# Side-chain swaps in a minibinder against curlin subunit CsgB

The starting design is a 66-residue minibinder that sits against curlin subunit CsgB from Photobacterium, pairing its own strands with the target's.

Target sequence: MKYQAFKYSNAVALLGVVLSFSAFSSDLARNELSRVSELSDDFNNAAKVELINAYDSSAKINQTHLFGSGNKALVRQSGYNNNANIDQIGGGNLSYIEQNGNDNYAAIYQAGWNNEGAIIQNGNQNRAVLSQAGIGLSETINQDGDGNVAYVIDKPNVNYSGFNINQSGNEQILIVNGMNKQITVH

Starting design: MTLNAEDGPTEIDLTAEQFDELSAEEEARVDENPGDATLVLKRPADGTASVLLTPDLDEAKAFRAQ

Computed backbone of the complex, before any changes:
């Protein structure tokens, strides 16, 4: 864990140059994406599951490479009854799931190219789902504490996204990008 | 009730029951016809539930951060 105390601006958007690589990130999940990029060369899928005192836990990674760079996925699990699912279809997609604690659920679905998604869960009974359909989407979910729920869903539509979620306990959020302009609340 | 974002963002508060029902409905609707709005449902730790439907992505990001 590095730099978690900083709220940061994405200086990347302000300058639009290489300085975007110097952004000061306080997003723990985003910081771990660099580990995923180290897994393999450009043309092969790569996947790794790291179990660190993990018990009764499940990690499932499915990768379907279409064209372009390979898809890369890394799951780290520690504790009891954690469930992680990664499904990548396309190319150049990066996924990271880290679960530390008990009874956490995380899923990342990526359909397309060069999407980046990361979920870190530190605590118990947290649930996170990230679904990216598109090109160049980059989103993170950080859950600290217990009972957090986060869903970030990018439907196949243009224009968006870049949601970075940080929760600190008993918080719930659902984001659906690509919605109809009308919905019904019962 | 119907949230409509044709003329701009629509924001309302939700009861806990409305939040649970709406989140379950949207979790189940992965293949519904897409559009250009963003839906943000949130329930912070204090239990107050709210929803925003907006065509403005910057507004959705600001609402999430509240």
């Amino acid at each position: 864990m590095k730099y978690q105390a900083f709220k940061y601006s994405n200086a990347v958007a302000l300058l639009g140059v290489v300085l975007s690589f110097s952004a000061f990130s306080s997003d723990l999940a985003r910081n771990e994406l660099s580990r995923v990029s180290e897994l393999s060369d450009d043309f092969n899928n790569a996947a790794k599951v790291e179990l660190i005192n993990a018990y009764d836990s499940s990690a499932k990674i499915n990768q379907t490479h279409l064209f372009g760079s390979g898809n890369k996925a890394l799951v780290r699990q520690s504790g009891y009854n954690n469930n992680a699912n990664i499904d990548q279809i396309g190319g150049g997609n990066l996924s990271y799931i880290e679960q530390n604690g008990n009874d956490n659920y995380a899923a990342i679905y990526q359909a397309g190219w060069n999407n980046e998604g990361a979920i870190i869960q530190n605590g118990n009974q947290n649930r996170a789902v990230l679904s990216q359909a598109g090109i160049g989407l980059s989103e993170t979910i950080n859950q600290d504490g217990d009972g957090n729920v986060a869903y970030v869903i990018d439907k196949p539509n243009v224009n968006y996204s870049g949601f970075n979620i940080n929760q600190s306990g008993n918080e719930q959020i659902l984001i659906v990008n690509g919605m109809n302009k009308q919905i019904t609340v019962h | 009730m119907t949230l409509n974002a044709e003329d701009g963002p629509t924001e309302i508060d939700l009861t806990a029951e409305q939040f649970d029902e709406l989140s379950a409905e949207e979790e189940a609707r992965v293949d519904e016809n897409p559009g250009d709005a963003t839906l943000v449902l949130k329930r912070p730790a204090d239990g107050t539930a709210s929803v925003l439907l907006t065509p403005d992505l910057d507004e959705a990001k600001a609402f999430r951060a509240q």

The binder's strand 3 makes backbone hydrogen bonds along target residues Gln172 to Met179, while strand 1 pairs with target Ile183 and Val185. Helix 1 reaches target Tyr151, and helix 2 rests on target Tyr160 and Phe163. All structures and binding effects here come from computation, not measurement. Each candidate is compared with the parent, the best design so far.

## 1. L22Q

Q: Does L22Q loosen the binder's hold on the target?

A: No, the predicted hold is about the same. In binder helix 1, Leu22 lies against target Ile183. Glutamine instead meets target Val185 and hydrogen-bonds to the backbone of His186, perhaps an even trade of nonpolar for polar contact. The parent stays.

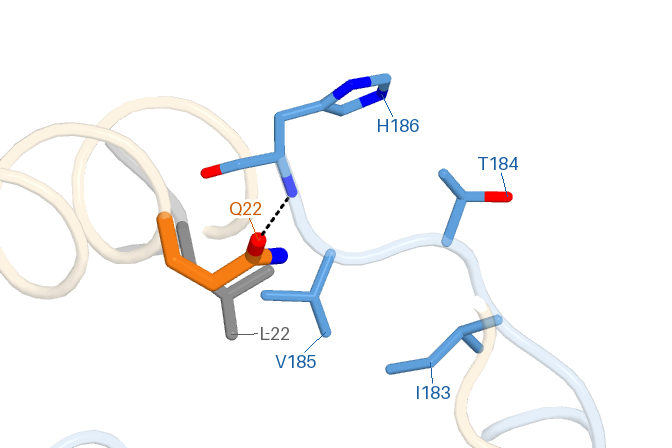
L22Q, with the old side chain gray, the new one orange, and target Ile183, Val185 and His186 blue. Throughout, dashed lines are the polar contacts of just the one model drawn; the text counts only contacts that most of the models share.

## 2. R64D

Q: What happens to binding with R64D?

A: Predicted binding stays put. In binder helix 2, Arg64 touches target Ile165 and Ile173 and hydrogen-bonds to the backbone of Asn164. Aspartate keeps only the Ile173 contact, suggesting that arginine's charge and reach add little. The swap is not kept.

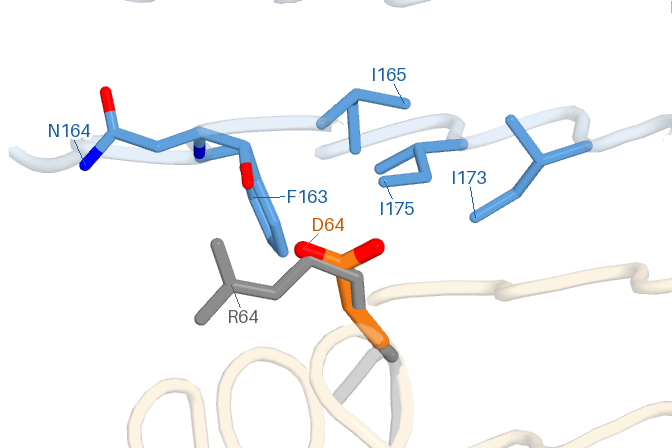
R64D beside target Asn164, Ile165 and Ile173.

## 3. R64V

Q: Which binds more strongly, R64V or the parent?

A: The candidate is predicted to be far stronger. Binder Val64 gives up target Asn164 and Ile165 and nestles against Phe163, Ile173 and Ile175. Since aspartate brings no gain, the likely benefit is a compact nonpolar group on a hydrophobic patch, beyond simply removing arginine. R64V is carried forward.

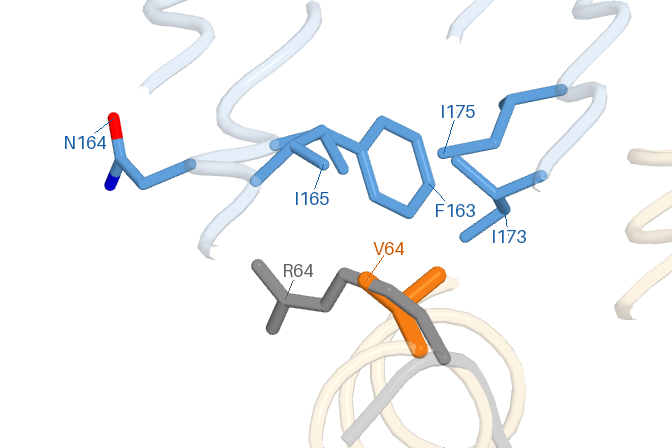
R64V beside target Phe163, Ile173 and Ile175.

## 4. L57A

Q: Does L57A reduce the hold on the target?

A: Yes, the modelled hold is reduced. Leu57, in binder helix 2, covers target Tyr160 and Phe163, whereas alanine reaches only Tyr160. A larger nonpolar side chain seems necessary to span both rings, and leucine stays.

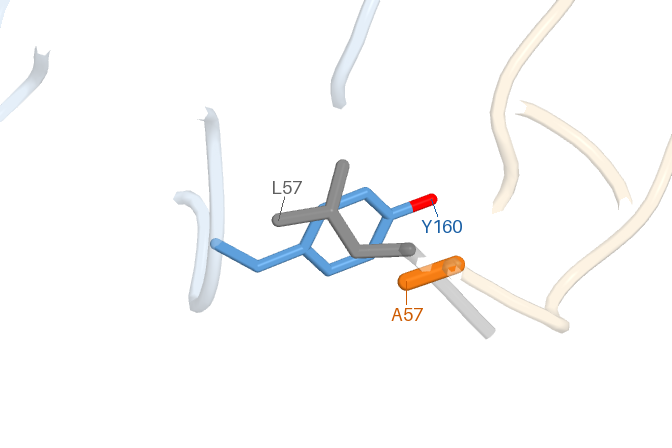
L57A near target Tyr160, with the old binder laid onto the new pose.

## 5. S23M

Q: How does binding respond to S23M?

A: Computed binding hardly moves. Ser23, in binder helix 1, touches target Tyr151, while methionine leans on target Leu174. Binder Phe19 loses its own contact with Leu174, so packing may merely be redistributed. Serine is retained.

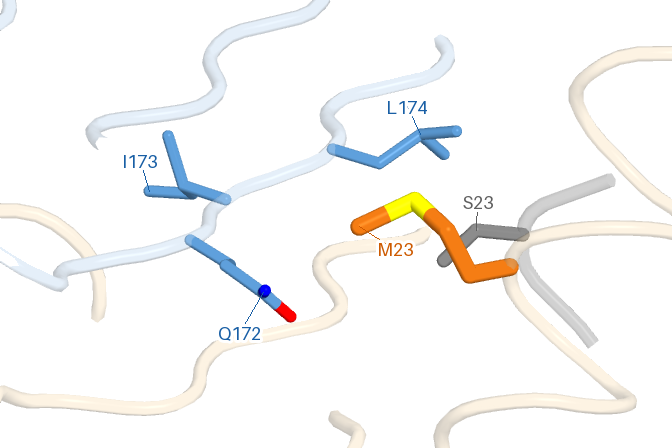
S23M near target Gln172, Ile173 and Leu174, with the old binder laid onto the new pose.

## 6. A37G

Q: How does A37G rank against the parent?

A: The parent is predicted to bind far more strongly, and it stays. In binder strand 3, glycine preserves Ala37's backbone bonds to target Gly178 and Met179 but loses its packing against Met179 and Lys181. Glycine's flexibility may also unsettle the pairing strand.

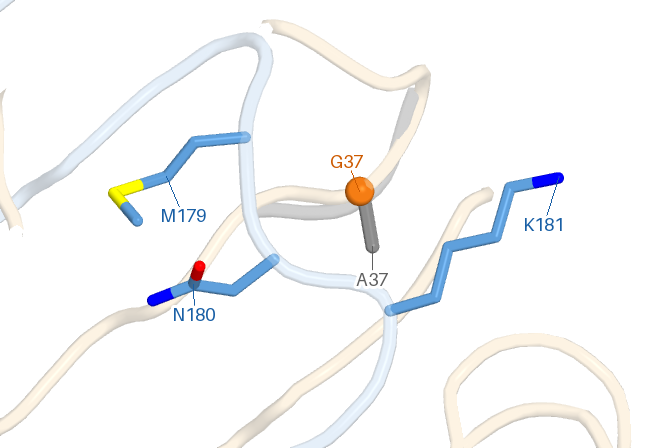
A37G beside target Met179, Asn180 and Lys181.

## 7. L3F

Q: Does L3F weaken the binder's grip?

A: Yes, the predicted grip is much weaker. In binder strand 1, both residues bond to the backbone of target Ile183 and lie against Ile183 and Val185. These contacts do not explain the drop, though a rigid ring may fit less well. Leucine remains.

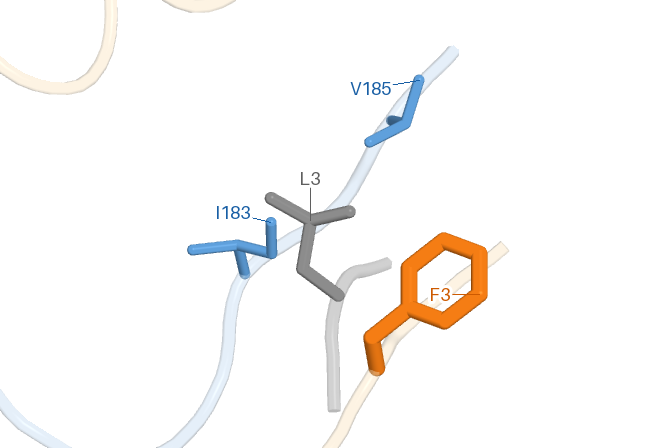
L3F beside target Ile183 and Val185.

## 8. V40I

Q: If V40I goes in, what happens to binding?

A: Binding is expected to stay level. Valine and isoleucine at this site in binder strand 3 both rest on target Ile173 and Ile175. Both are beta-branched and suit a strand, and the extra carbon apparently adds little. The parent is unchanged.

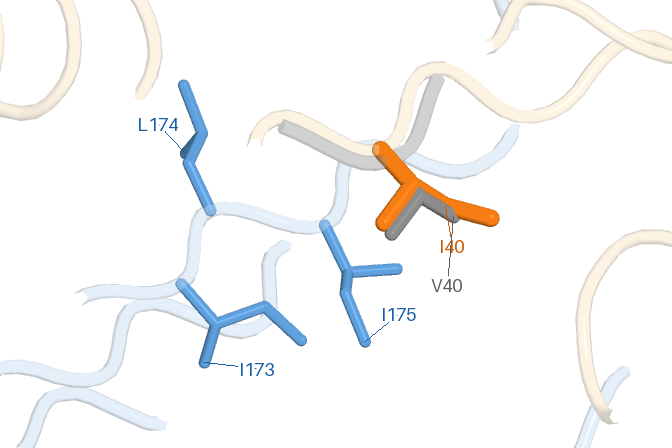
V40I beside target Ile173, Leu174 and Ile175.

## 9. T38N

Q: Is T38N or the parent the stronger binder?

A: The parent is, by a wide predicted margin. Thr38, in binder strand 3, touches target Phe163 and hydrogen-bonds to Asn177, while asparagine only grazes them. Threonine's methyl and hydroxyl probably suit this partly nonpolar, partly polar site. It stays in place.

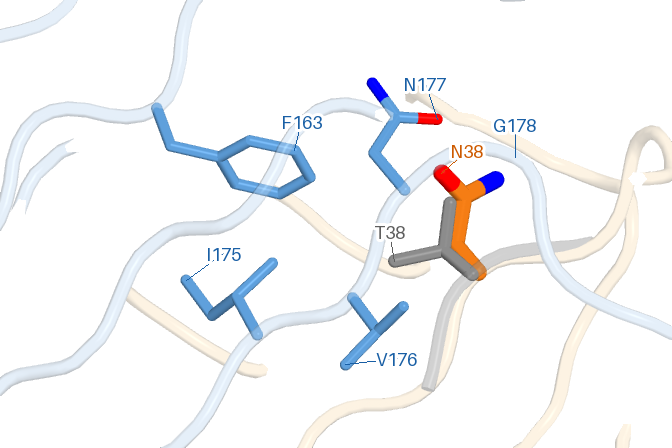
T38N beside target Phe163, Val176, Asn177 and Gly178.

## 10. K42L

Q: Does K42L lessen the hold on the target?

A: Yes, the computed hold is weaker. Lys42, in binder strand 3, lies against target Ile173, as does leucine, so the local contacts offer no explanation. Binder Phe19 loses packing, but it does so with S23M too, at no evident cost. Lysine is kept.

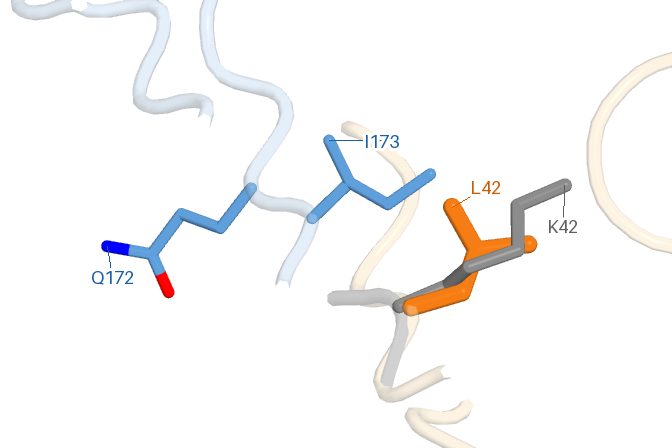
K42L beside target Gln172 and Ile173.

## 11. L41W

Q: What does L41W do to binding?

A: Predicted binding decreases. In binder strand 3, tryptophan keeps Leu41's backbone bond and packing with target Leu174 and adds contact with Gln172. However, the binder shifts, and strand 1 loses backbone bonds to target Ile183 and Val185. The large ring plausibly forces that move. The parent stands.

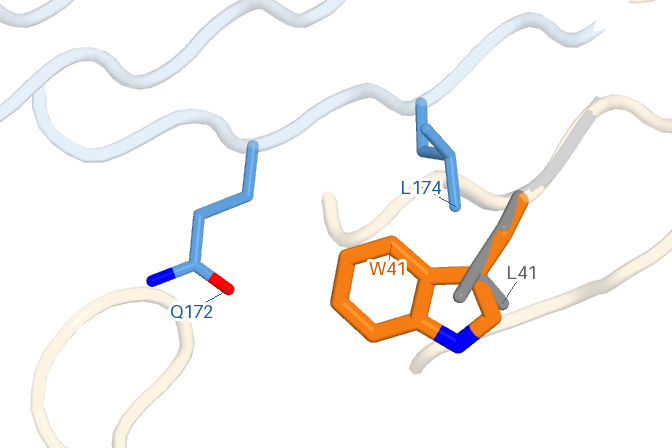
L41W beside target Gln172 and Leu174.

## 12. E26V

Q: Between E26V and the parent, which binds more tightly?

A: The candidate is modelled as tighter. Glu26, in binder helix 1, touches target Val176, whereas valine settles on target Leu174. Removing a charge from this hydrophobic surface probably helps, though contacts also change elsewhere, including a new hydrogen bond from binder Thr2 to target Thr184. The parent becomes E26V/R64V.

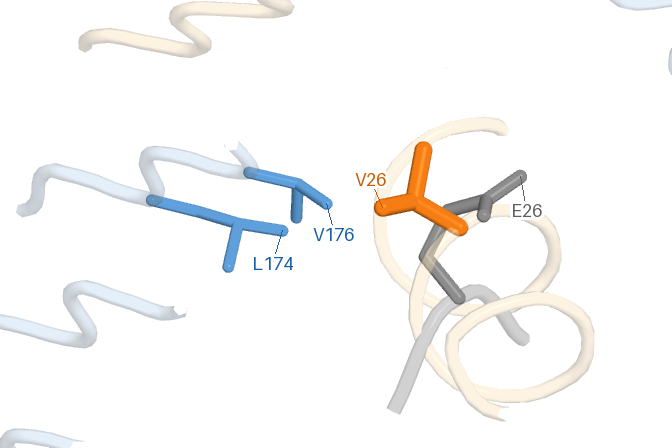
E26V near target Leu174 and Val176, with the old binder laid onto the new pose.

## 13. T2R

Q: Does T2R loosen the grip on the target?

A: No, the predicted grip is essentially unaffected. Thr2, in binder strand 1, touches target Gln182 and hydrogen-bonds to Thr184. Arginine only brushes target Ile183 and Thr184, which suggests that threonine's contacts are dispensable. The swap is set aside.

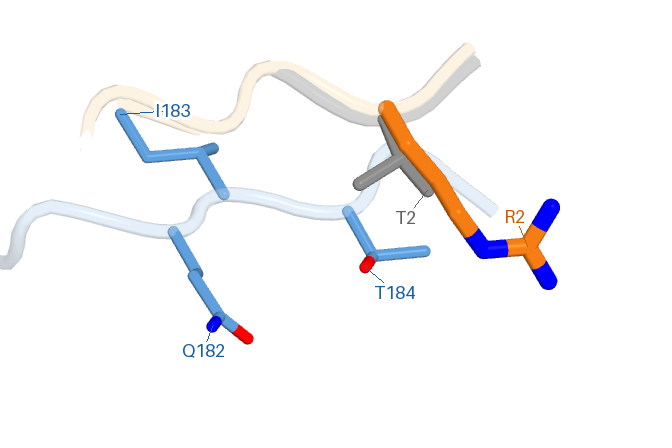
T2R beside target Gln182, Ile183 and Thr184.

## 14. A37L

Q: What happens to binding when A37L is introduced?

A: Computed binding falls. Binder Leu37 keeps alanine's backbone bonds and its contact with target Lys181, but neighbouring binder Asp36 loses a salt bridge to that lysine. The added bulk may crowd this end of strand 3. Alanine stays.

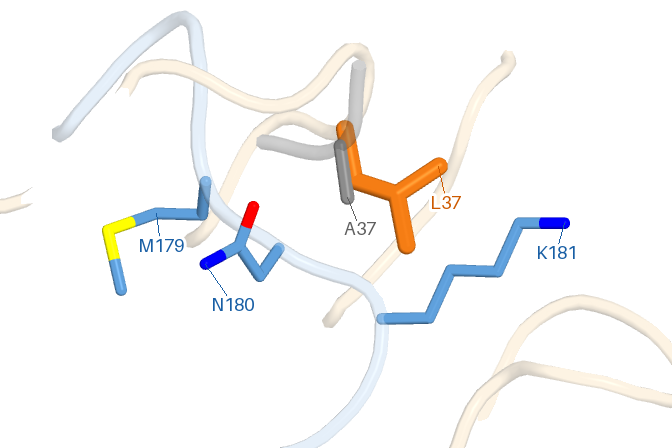
A37L beside target Met179, Asn180 and Lys181.

## 15. E27L

Q: Which ranks higher for binding, E27L or the parent?

A: The candidate appears stronger in the prediction. In the parent's helix 1, Glu27 has no lasting contact with the target. Leucine reaches target Tyr151 and Leu174, and binder Val30 now meets target Val176, likely extending the hydrophobic contact along this face. E27L joins the parent.

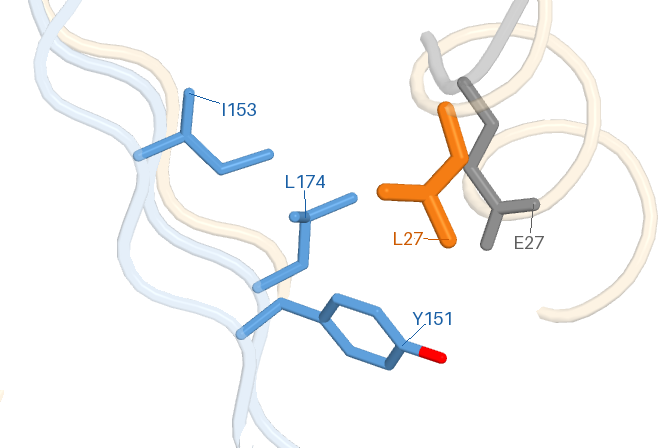
E27L beside target Tyr151, Ile153 and Leu174.

## 16. A37S

Q: Does A37S reduce how well the binder holds on?

A: No, the expected hold is much the same. Binder Ser37 keeps the strand pairing and loses contact with target Lys181, while its backbone and binder Thr38 gain hydrogen bonds to target Tyr160. Taken with glycine and leucine, this suggests that the site needs a side chain, but a small one. Alanine is retained.

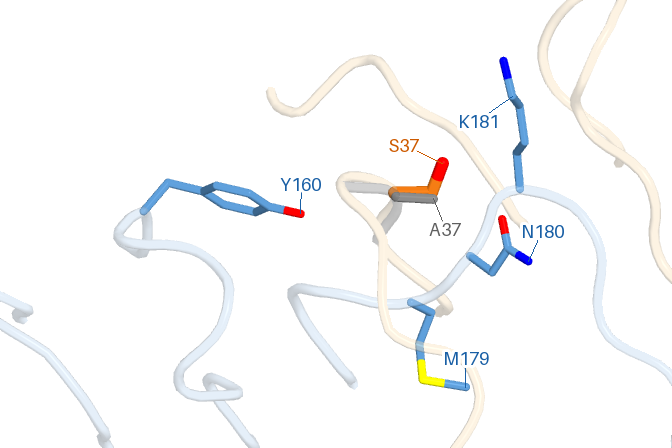
A37S beside target Tyr160, Met179 and Lys181.

## 17. M1Y

Q: How does binding fare with M1Y?

A: Modelled binding decreases. At the start of binder strand 1, methionine and tyrosine both pair with and lean on target Val185. Binder Thr2 loses its bond to target Thr184, but T2R tolerates that loss, so the cause is unclear. Methionine remains.

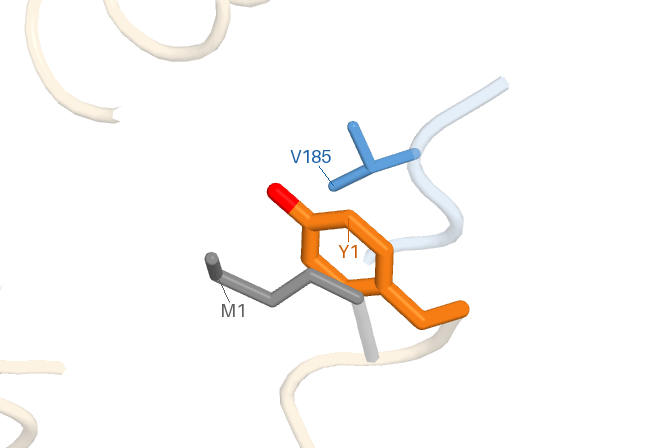
M1Y near target Val185, with the old binder laid onto the new pose.

## 18. L39I

Q: Which holds the target more strongly, L39I or the parent?

A: Neither; they are predicted to be about equivalent. In binder strand 3, isoleucine keeps Leu39's backbone bond to target Val176 and moves its packing from target Ile183 to Val176 and Met179. One nonpolar fit seems as good as the other, and the parent stays.

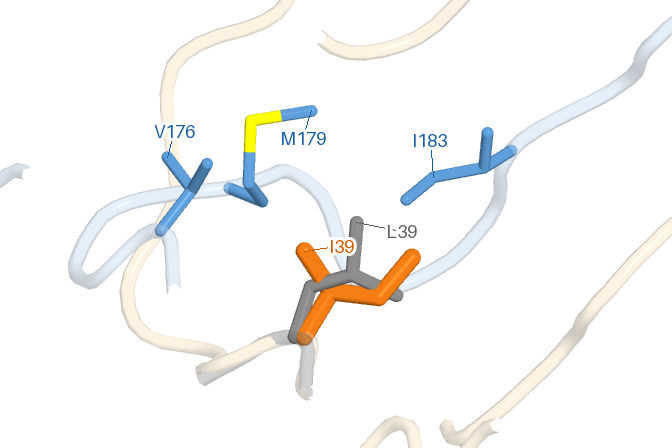
L39I beside target Val176, Met179 and Ile183.

## What this target wants from a binder

The best design is E26V/E27L/R64V. It is predicted to bind far better than the start, with a confidently modelled interface.

Final design: MTLNAEDGPTEIDLTAEQFDELSAEVLARVDENPGDATLVLKRPADGTASVLLTPDLDEAKAFVAQ

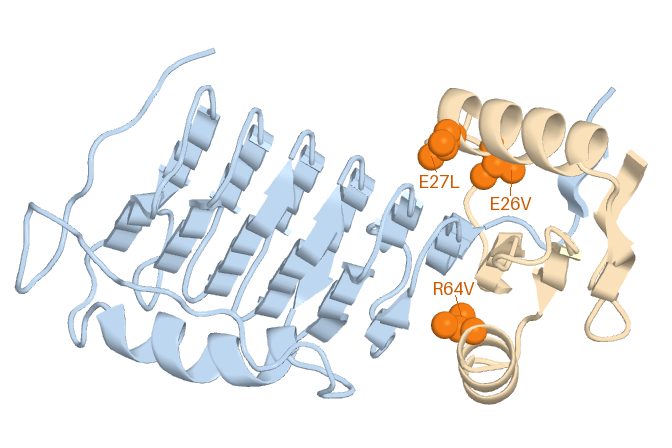
The final complex, with the target pale blue, the binder pale orange, and the E26V/E27L/R64V side chains as orange spheres.

The predictions favor backbone pairing through binder strands 1 and 3, flanked by nonpolar side chains on the helices. In helix 1, Val26 and Leu27 cover the surface around target Leu174 and Tyr151. In helix 2, Leu57 spans target Tyr160 and Phe163, while Val64 fits against target Phe163, Ile173 and Ile175.

Along binder strand 3, they favor alanine or serine at 37, threonine at 38, and medium-sized aliphatic residues at 39 to 41. Binder positions 2, 22 and 23 tolerate the swaps tried.

The predictions argue against aromatic bulk at binder positions 1, 3 and 41, glycine or leucine at 37, asparagine at 38, leucine in place of Lys42, and trimming Leu57 to alanine. Added hydrophobicity is predicted to pay where it replaces a charged helix residue facing a nonpolar part of the target.